The target is N-acetylglutamate synthase from Listeria booriae.

Target sequence: MVNYHGKKFKVVENSDNGEVSENTIFHYFQDDDVISGTYSGGEIENGTLIGVVNPDGSLDFRYNHVSIHKRVRSGMCHSVPEFLPNGKLRMHEEWQWNGLERDSGNSIVEEI

Starting nanobody, numbered sequentially rather than by an antibody scheme: EVQLVESGGGLVQPGGSLTLSCAASGSTFDISYTAWYRQAPGKKRELVAGIFRGGETVYMDSVKGRFTISRDNAKNSVYLQMNSLRAEDTAVYYCAARQFSDDRLTIDYWGQGTLVTVSS

The two are predicted to dock like this:
């Protein structure tokens, strides 16, 4: 139902313990029910994600990135779509860092 | 293991109100997202409203302004307040929860559903 292929997203909100920001741009690609993507900008030098598109259009993916300070971090995200009046997508996300910290947060990204 | 029990469905006239409840029990600590879905006869199940652990909410367009999702952490319960009900809101309403795990494809919990009928 929802097709993410070729879409770009910008961050509009993120929890304080997250590393993506308004300067971070996501590029999504989709093959059947597999979602993948890249992101960069702000504190993110290079990031990648891969996961699945669920039947209701939501996403479950793992992400990893290297920051401008050369720290590598990874985590998991559940992302829920909302169609805006202009037909573009807003994604409501809960994410969790991997590792012993297990810190989590929320973010919102919007289709450009 | 998480178990979800819905309640509060019933027959209501157009313009009326209902409150649905979803009581969660078991290992509820890691629930990241709880949502209400609905399914009318012959239709696909659709998201109605959801609430993240941090309190952010999401709504489908047709229910914005009429429905409110909320959470009571002390009771491990999520509620859907439905106001200004319409005939097209008639459906079985399901509570669902998602948990983060190492194998995210296997973690989804569903209730049995509660019927809401909006009819004169």
């Amino acid at each position: 139902m929802v097709n993410y292929h070729g879409k770009k997203f910008k961050v509009v909100e993120n929890s304080d313990n997250g590393e993506v920001s308004e300067n971070t741009i996501f590029h999504y690609f989709q093959d059947d029910d597999v979602i993948s993507g890249t992101y960069s900008g702000g504190e993110i030098e290079n990031g990648t994600l891969i996961g699945v598109v669920n039947p209701d259009g939501s996403l479950d993916f793992r992400y990893n990135h290297v920051s401008i300070h050369k720290r590598v971090r990874s985590g998991m995200c559940h992302s829920v779509p909302e169609f805006l009046p202009n037909g573009k997508l807003r994604m409501h996300e809960e994410w969790q860092w991997n590792g012993l910290e297990r810190d989590s947060g929320n973010s919102i990204v919007e289709e450009i | 293991e998480v178990q979800l029990v819905e309640s509060g469905g019933g027959l209501v006239q157009p313009g009326g109100s209902l409150t649905l409840s979803c009581a969660a029990s078991g290992s509820t600590f890691d629930i990241s997202y709880t949502a209400w879905y609905r399914q009318a006869p012959g239709k696909k199940r659709e998201l109605v409203a959801g609430i993240f652990r941090g309190g952010e909410t999401v709504y489908m367009d047709s229910v914005k302004g009429r429905f409110t999702i909320s959470r009571d952490n002390a009771k491990n319960s999520v509620y859907l307040q439905m106001n200004s009900l319409r005939a097209e809101d008639t459906a079985v309403y399901y509570c669902a929860a998602r948990q983060f795990s190492d194998d995210r494809l296997t973690i989804d919990y569903w209730g049995q559903g509660t019927l809401v009928t909006v009819s004169s």

All structures and outcomes here are predictions from a model, and none has been checked by experiment.

The first mutant is R53L/F100H/R104W. In the starting binder, Arg53 in CDR2 makes a backbone hydrogen bond to target Glu94. In CDR3, Phe100 rests on target Met76, Cys77, Glu94, Trp95 and Gln96, while Arg104 grazes target Arg62. The mutant is a poorer predicted binder than the start. It cannot be placed reliably on the target. Histidine may be too polar for the Phe100 patch, though any of the replacements could be responsible.

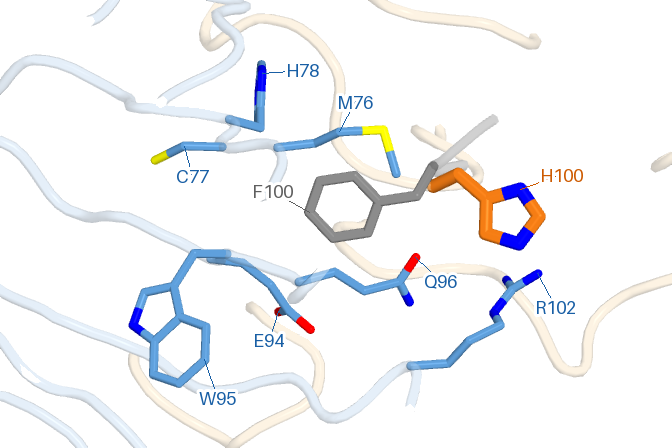
F100H laid onto the starting pose near target Met76, Cys77 and Trp95, with the old side chain gray, the new one orange and target residues blue. Only one of the repeated predictions is pictured each time, with dashes for its possible hydrogen bonds; only those that persist from model to model count as bonds in the text.

D30K/F100R/L105W changes the same phenylalanine, along with Asp30 in CDR1, which has no stable contact, and Leu105 in CDR3, which touches target Val52. By the score it is inferior to the start. Its binding mode is uncertain, but a charged arginine plausibly suits the partly nonpolar surface around target Met76 less well than a phenyl ring.

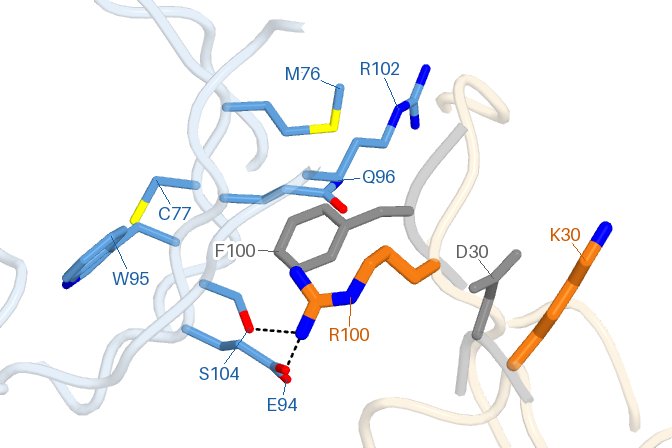
F100R and D30K, with target Met76, Glu94, Trp95 and Arg102.

D30I/R98G alters Asp30 again and removes the CDR3 arginine that forms a salt bridge with target Asp60 and a hydrogen bond with target His78. The result is a poorer predicted binder than the start. No dependable complex emerges. Glycine cannot keep those side-chain interactions and may also loosen the loop.

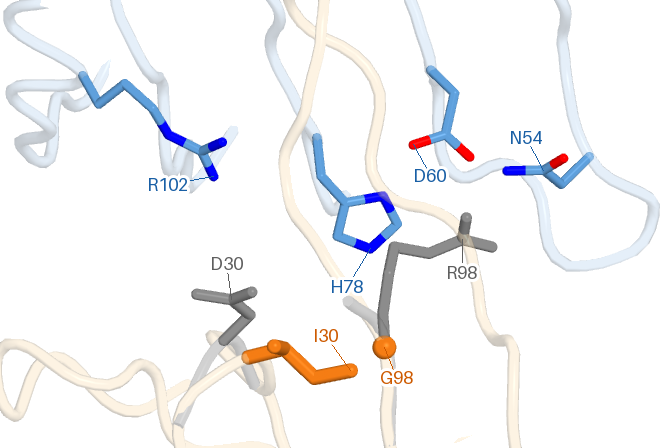
R98G and D30I laid onto the starting pose, with target Asp60, His78 and Arg102.

In G54P/V58Y/D102S, CDR2 gives up Gly54, which skims target Glu94 and Asn106, and Val58, which sits against target Val80 and His92. Binder Asp102 in CDR3 has a backbone hydrogen bond to target Arg62. This mutant is inferior by the score, so the start remains the running best. Its placement is unresolved, leaving strain from proline or crowding by tyrosine as guesses.

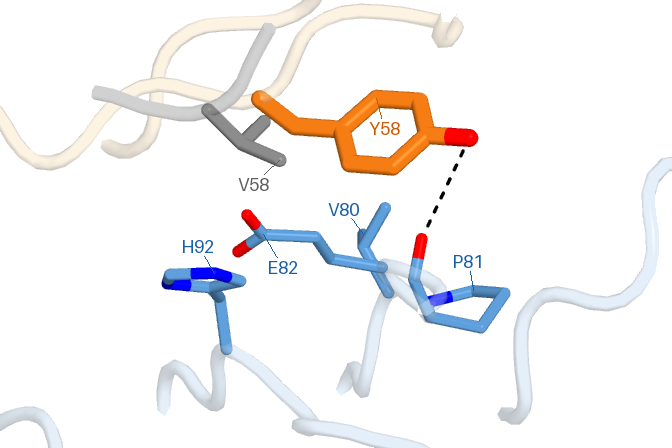
V58Y beside target Val80, Glu82 and His92.

S32I/D102E replaces a CDR1 serine that touches target Glu94 and lengthens the aspartate bonded to target Arg62. It is a better predicted binder and becomes the running best. Binder Ile32 reaches target His78 as well as Glu94. Binder Glu102 keeps the backbone bond and adds a salt bridge to target Arg102, probably thanks to its extra methylene. Either gain might offset the backbone bond that binder Arg53 loses.

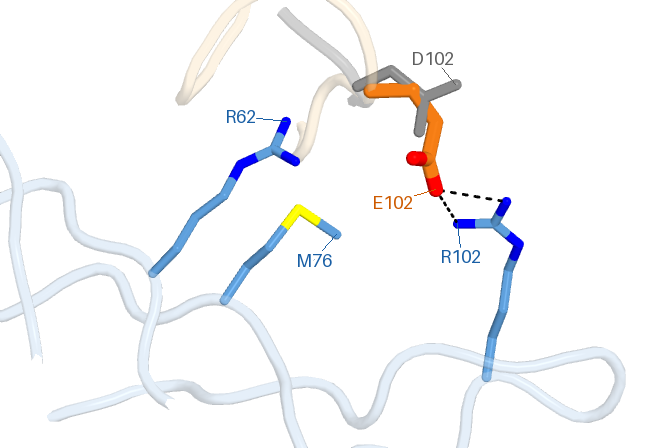
D102E with target Arg62, Met76 and Arg102.

On that background, F52D/R104K changes the CDR2 ring lying across target Val80, His92, Glu93 and Glu94, plus the arginine that brushes target Arg62. Predicted binding is far poorer. There is no trustworthy structure to inspect, but aspartate would bring a negative charge close to two target glutamates.

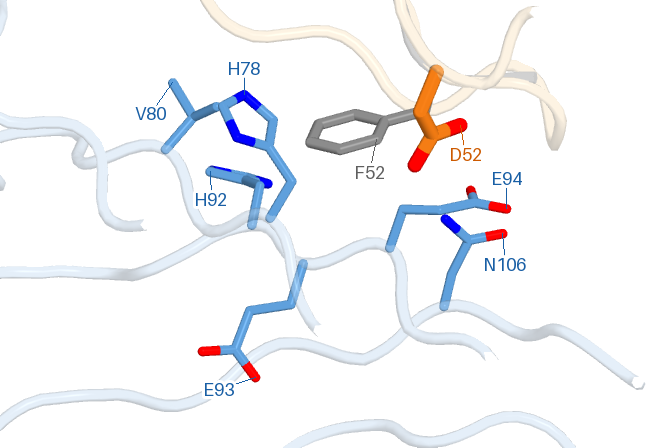
F52D laid onto the earlier pose, near target Val80, His92, Glu93 and Glu94.

R53S/E56Y stays within CDR2. In the running best, Arg53 pairs with target Glu94 and hydrogen-bonds to target Ser104, while binder Glu56 hydrogen-bonds to target His92 and leans on target Ile108. The mutant is far inferior by the score. The model finds no convincing fit, perhaps because both sets of polar interactions are disturbed at once.

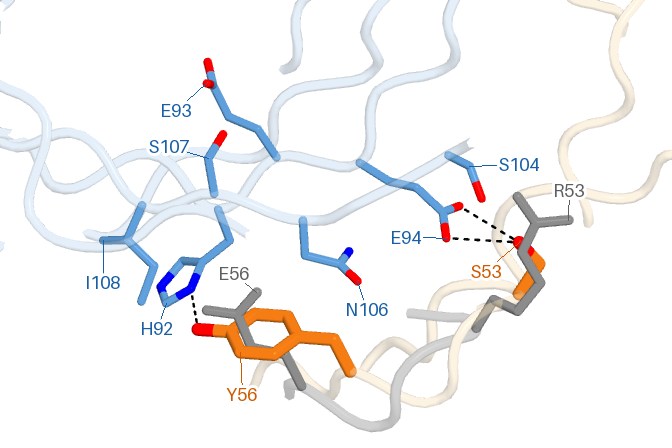
E56Y and R53S, with target His92, Glu94, Ser104 and Ile108.

E56Q/L105V neutralizes that glutamate and shortens Leu105, which now spans target Gly51, Val52, Asp60, Phe61 and Arg62. This one is superior by the score, and both replacements carry forward. Binder Gln56 keeps only the contact with target Ile108, and Val105 settles on target Asp60, Phe61 and Met76. The smaller side chain seems to let CDR3 shift: binder Thr106 meets target His78, while Arg98 loses its hydrogen bond to that histidine and Phe100 its contact with it. Binder Ser101 also loses a backbone bond to target Arg62. Neither replacement can be credited alone.

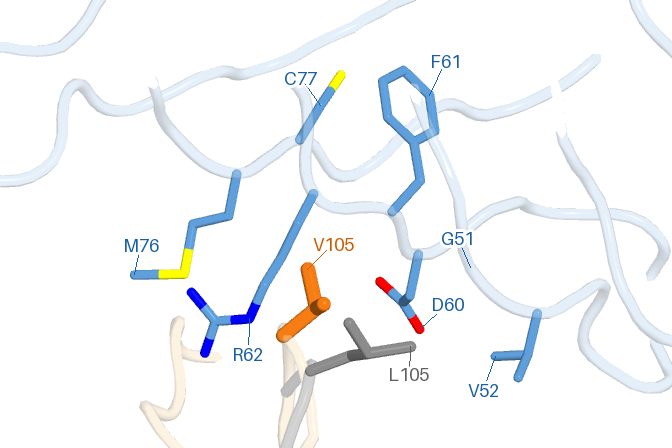
L105V among target Val52, Asp60, Phe61 and Met76.

G54R/E102D/V105L enlarges the glycine near target Glu94 and Asn106, and reverts both Glu102, paired with target Arg102, and Val105, seated on target Asp60, Phe61 and Met76. It is a poorer predicted binder than the running best. Yet binder Arg54 gains hydrogen bonds to target Ser104, and Asp102 keeps the salt bridge, so that bridge does not require glutamate's length. Binder Leu105 resumes its earlier contacts and Thr106 leaves target His78, which may be the less favorable CDR3 arrangement.

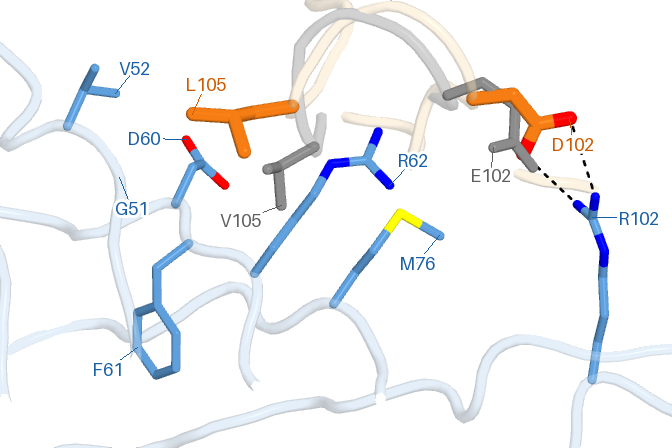
V105L and E102D, with target Val52, Asp60, Arg62 and Arg102.

Y33H/R98K replaces the CDR1 tyrosine covering target His78 and Val80, and the arginine bridging to target Asp60. By the score, the pair is inferior. Binder His33 holds no lasting contact, Lys98 touches target His78 without the salt bridge, and framework Tyr37 stops resting against target Asp56. Positive charge alone apparently does not reproduce arginine's reach and geometry.

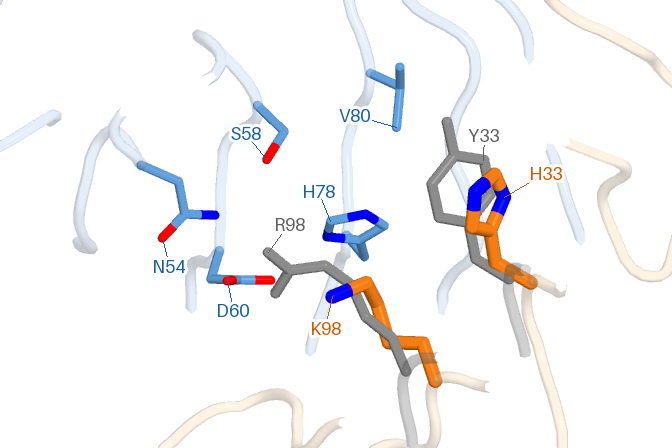
R98K and Y33H, with target Asp60, His78 and Val80.

R98T/T106H changes two CDR3 residues that both contact target His78 and Asp60, the arginine engaging the acid by a salt bridge and the threonine by a hydrogen bond. The outcome is a poorer predicted binder. Binder Thr98 retains only target His78, while His106 keeps the bond to target Asp60 but loses His78. The missing salt bridge is again a likely cost.

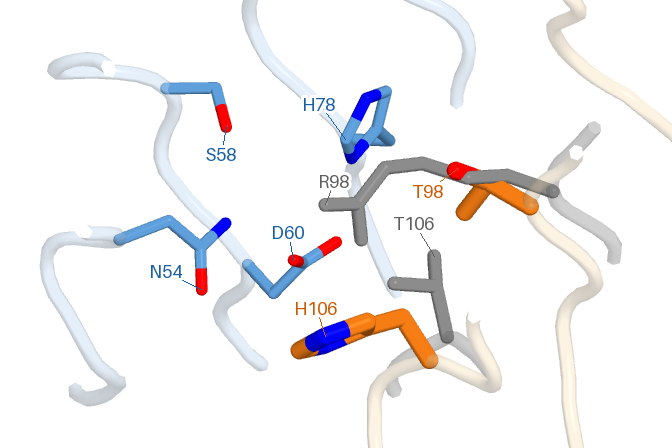
T106H and R98T, with target Asp60 and His78.

I32V/F52R/F100L involves three hydrophobic binder residues: Ile32 on target Glu94, Phe52 on the target surface from His78 and Val80 to Glu94, and Phe100 on the patch around target Met76 and Trp95. It proves far inferior by the score. Its position on the target is undetermined, but shrinking two nonpolar side chains and putting a charge in place of a third could undermine the packing.

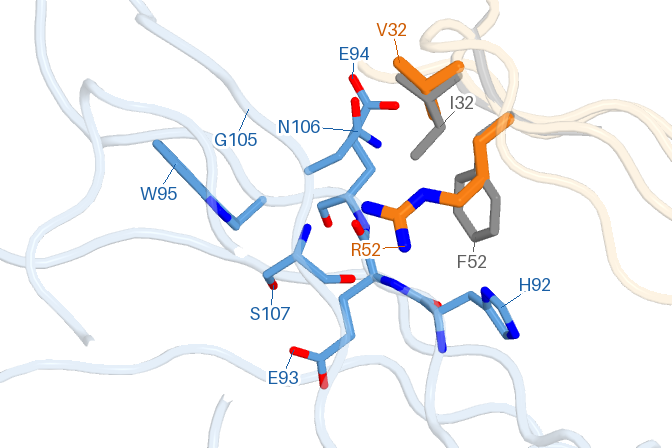
F52R and I32V laid onto the earlier pose, near target His92, Glu93 and Glu94.

T28V/Y33F/D103E removes the hydroxyl from the ring on target His78 and Val80. Of the other binder residues, Thr28 in CDR1 has no regular partner and Asp103 in CDR3 just reaches target Arg62. The mutant is a better predicted binder and takes over as the running best. Binder Phe33 keeps both contacts, suggesting that the hydroxyl is dispensable. Val28 and Glu103 stay peripheral, and binder Phe52 loses target Glu93, so the contacts do not explain the gain.

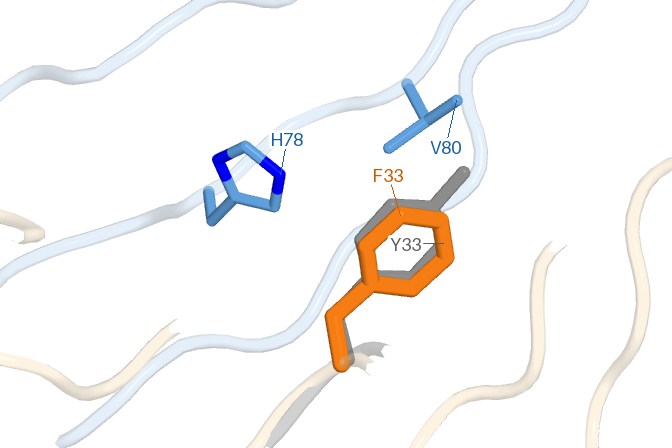
Y33F against target His78 and Val80.

F29S/F52T/D108Q replaces the ring on target Val80, His92 and Glu94, together with binder Phe29 in CDR1 and Asp108 in CDR3, neither of which consistently touches the target. This is a far poorer predicted binder. No reliable complex shows why. Phenylalanine at position 29 often supports the CDR1 fold, so serine could do indirect damage.

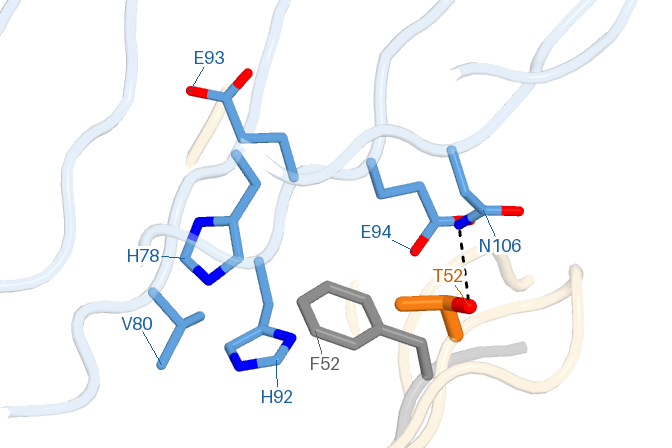
F52T with target Val80, His92 and Glu94.

F33H/R98K revisits the ring on target His78 and Val80 and the arginine paired with target Asp60. Against the running best, it is far inferior by the score. Binder His33 hardly reaches target His78, and Lys98 again lacks the salt bridge. Binder Tyr37, Arg53 and Gln56 also lose packing, although Arg53 gains a hydrogen bond to target Ser104. The nonpolar ring, the arginine or both seem to help seat the wider interface.

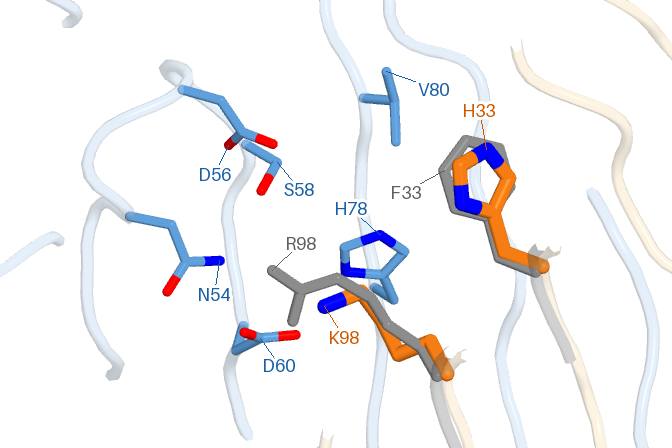
R98K and F33H, with target Asp56, Asp60, His78 and Val80.

F52T/Q99T/D108Q exchanges Phe52, still on target Val80, His92 and Glu94, and two CDR3 residues without steady contacts. It is superior by the score, and all three replacements are kept. Binder Thr52 touches only target Glu94, and Gly54 gains a backbone hydrogen bond to that residue, perhaps because the smaller side chain lets CDR2 move closer. Binder Arg53, Gln56 and Val58 lose some packing, while Thr99 and Gln108 remain unengaged. Since F52T/D108Q also appeared with F29S, that earlier drop points to Ser29, the absence of Thr99, or both.

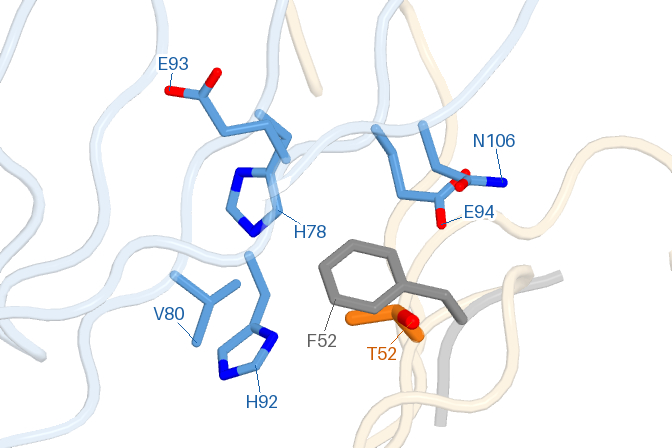
F52T near target His78, Val80, His92 and Glu94.

The overall best carries T28V/S32I/Y33F/F52T/E56Q/Q99T/D102E/D103E/L105V/D108Q. It is a far better predicted binder than the start, with a confidently modelled interface.

Final sequence: EVQLVESGGGLVQPGGSLTLSCAASGSVFDIIFTAWYRQAPGKKRELVAGITRGGQTVYMDSVKGRFTISRDNAKNSVYLQMNSLRAEDTAVYYCAARTFSEERVTIQYWGQGTLVTVSS

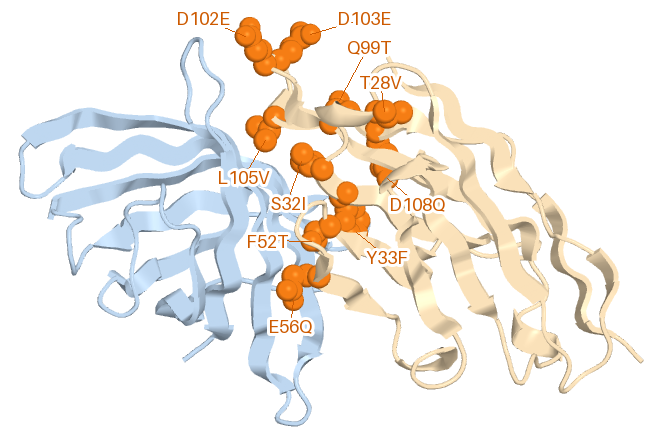
The final complex, with the target pale blue, the binder pale orange and side chains that differ from the start as orange spheres.

For this target, the predictions favor nonpolar side chains over its exposed strands: binder Ile32 and Phe33 around target His78, Phe100 on the target Met76 and Trp95 patch, and a compact Val105 by target Phe61. They also favor polar partners for the target's acids: binder Arg98 and Thr106 for Asp60, binder Arg53 and the Gly54 backbone for Glu94, and framework Tyr37 for Asp56. Binder Gln56 hydrogen-bonds to target His92, Val58 covers target Val80, and Glu102 holds a backbone bond to target Arg62. Binder position 52 can take phenylalanine or, in a suitable background, threonine.

On the binder, the predictions argue against a charge at 52, histidine at 33, serine at 29, and replacing Arg53, Phe100 or Arg98, the last even with lysine. Every mutant combines several replacements, so these preferences are inferences, firmest where the same pattern recurs.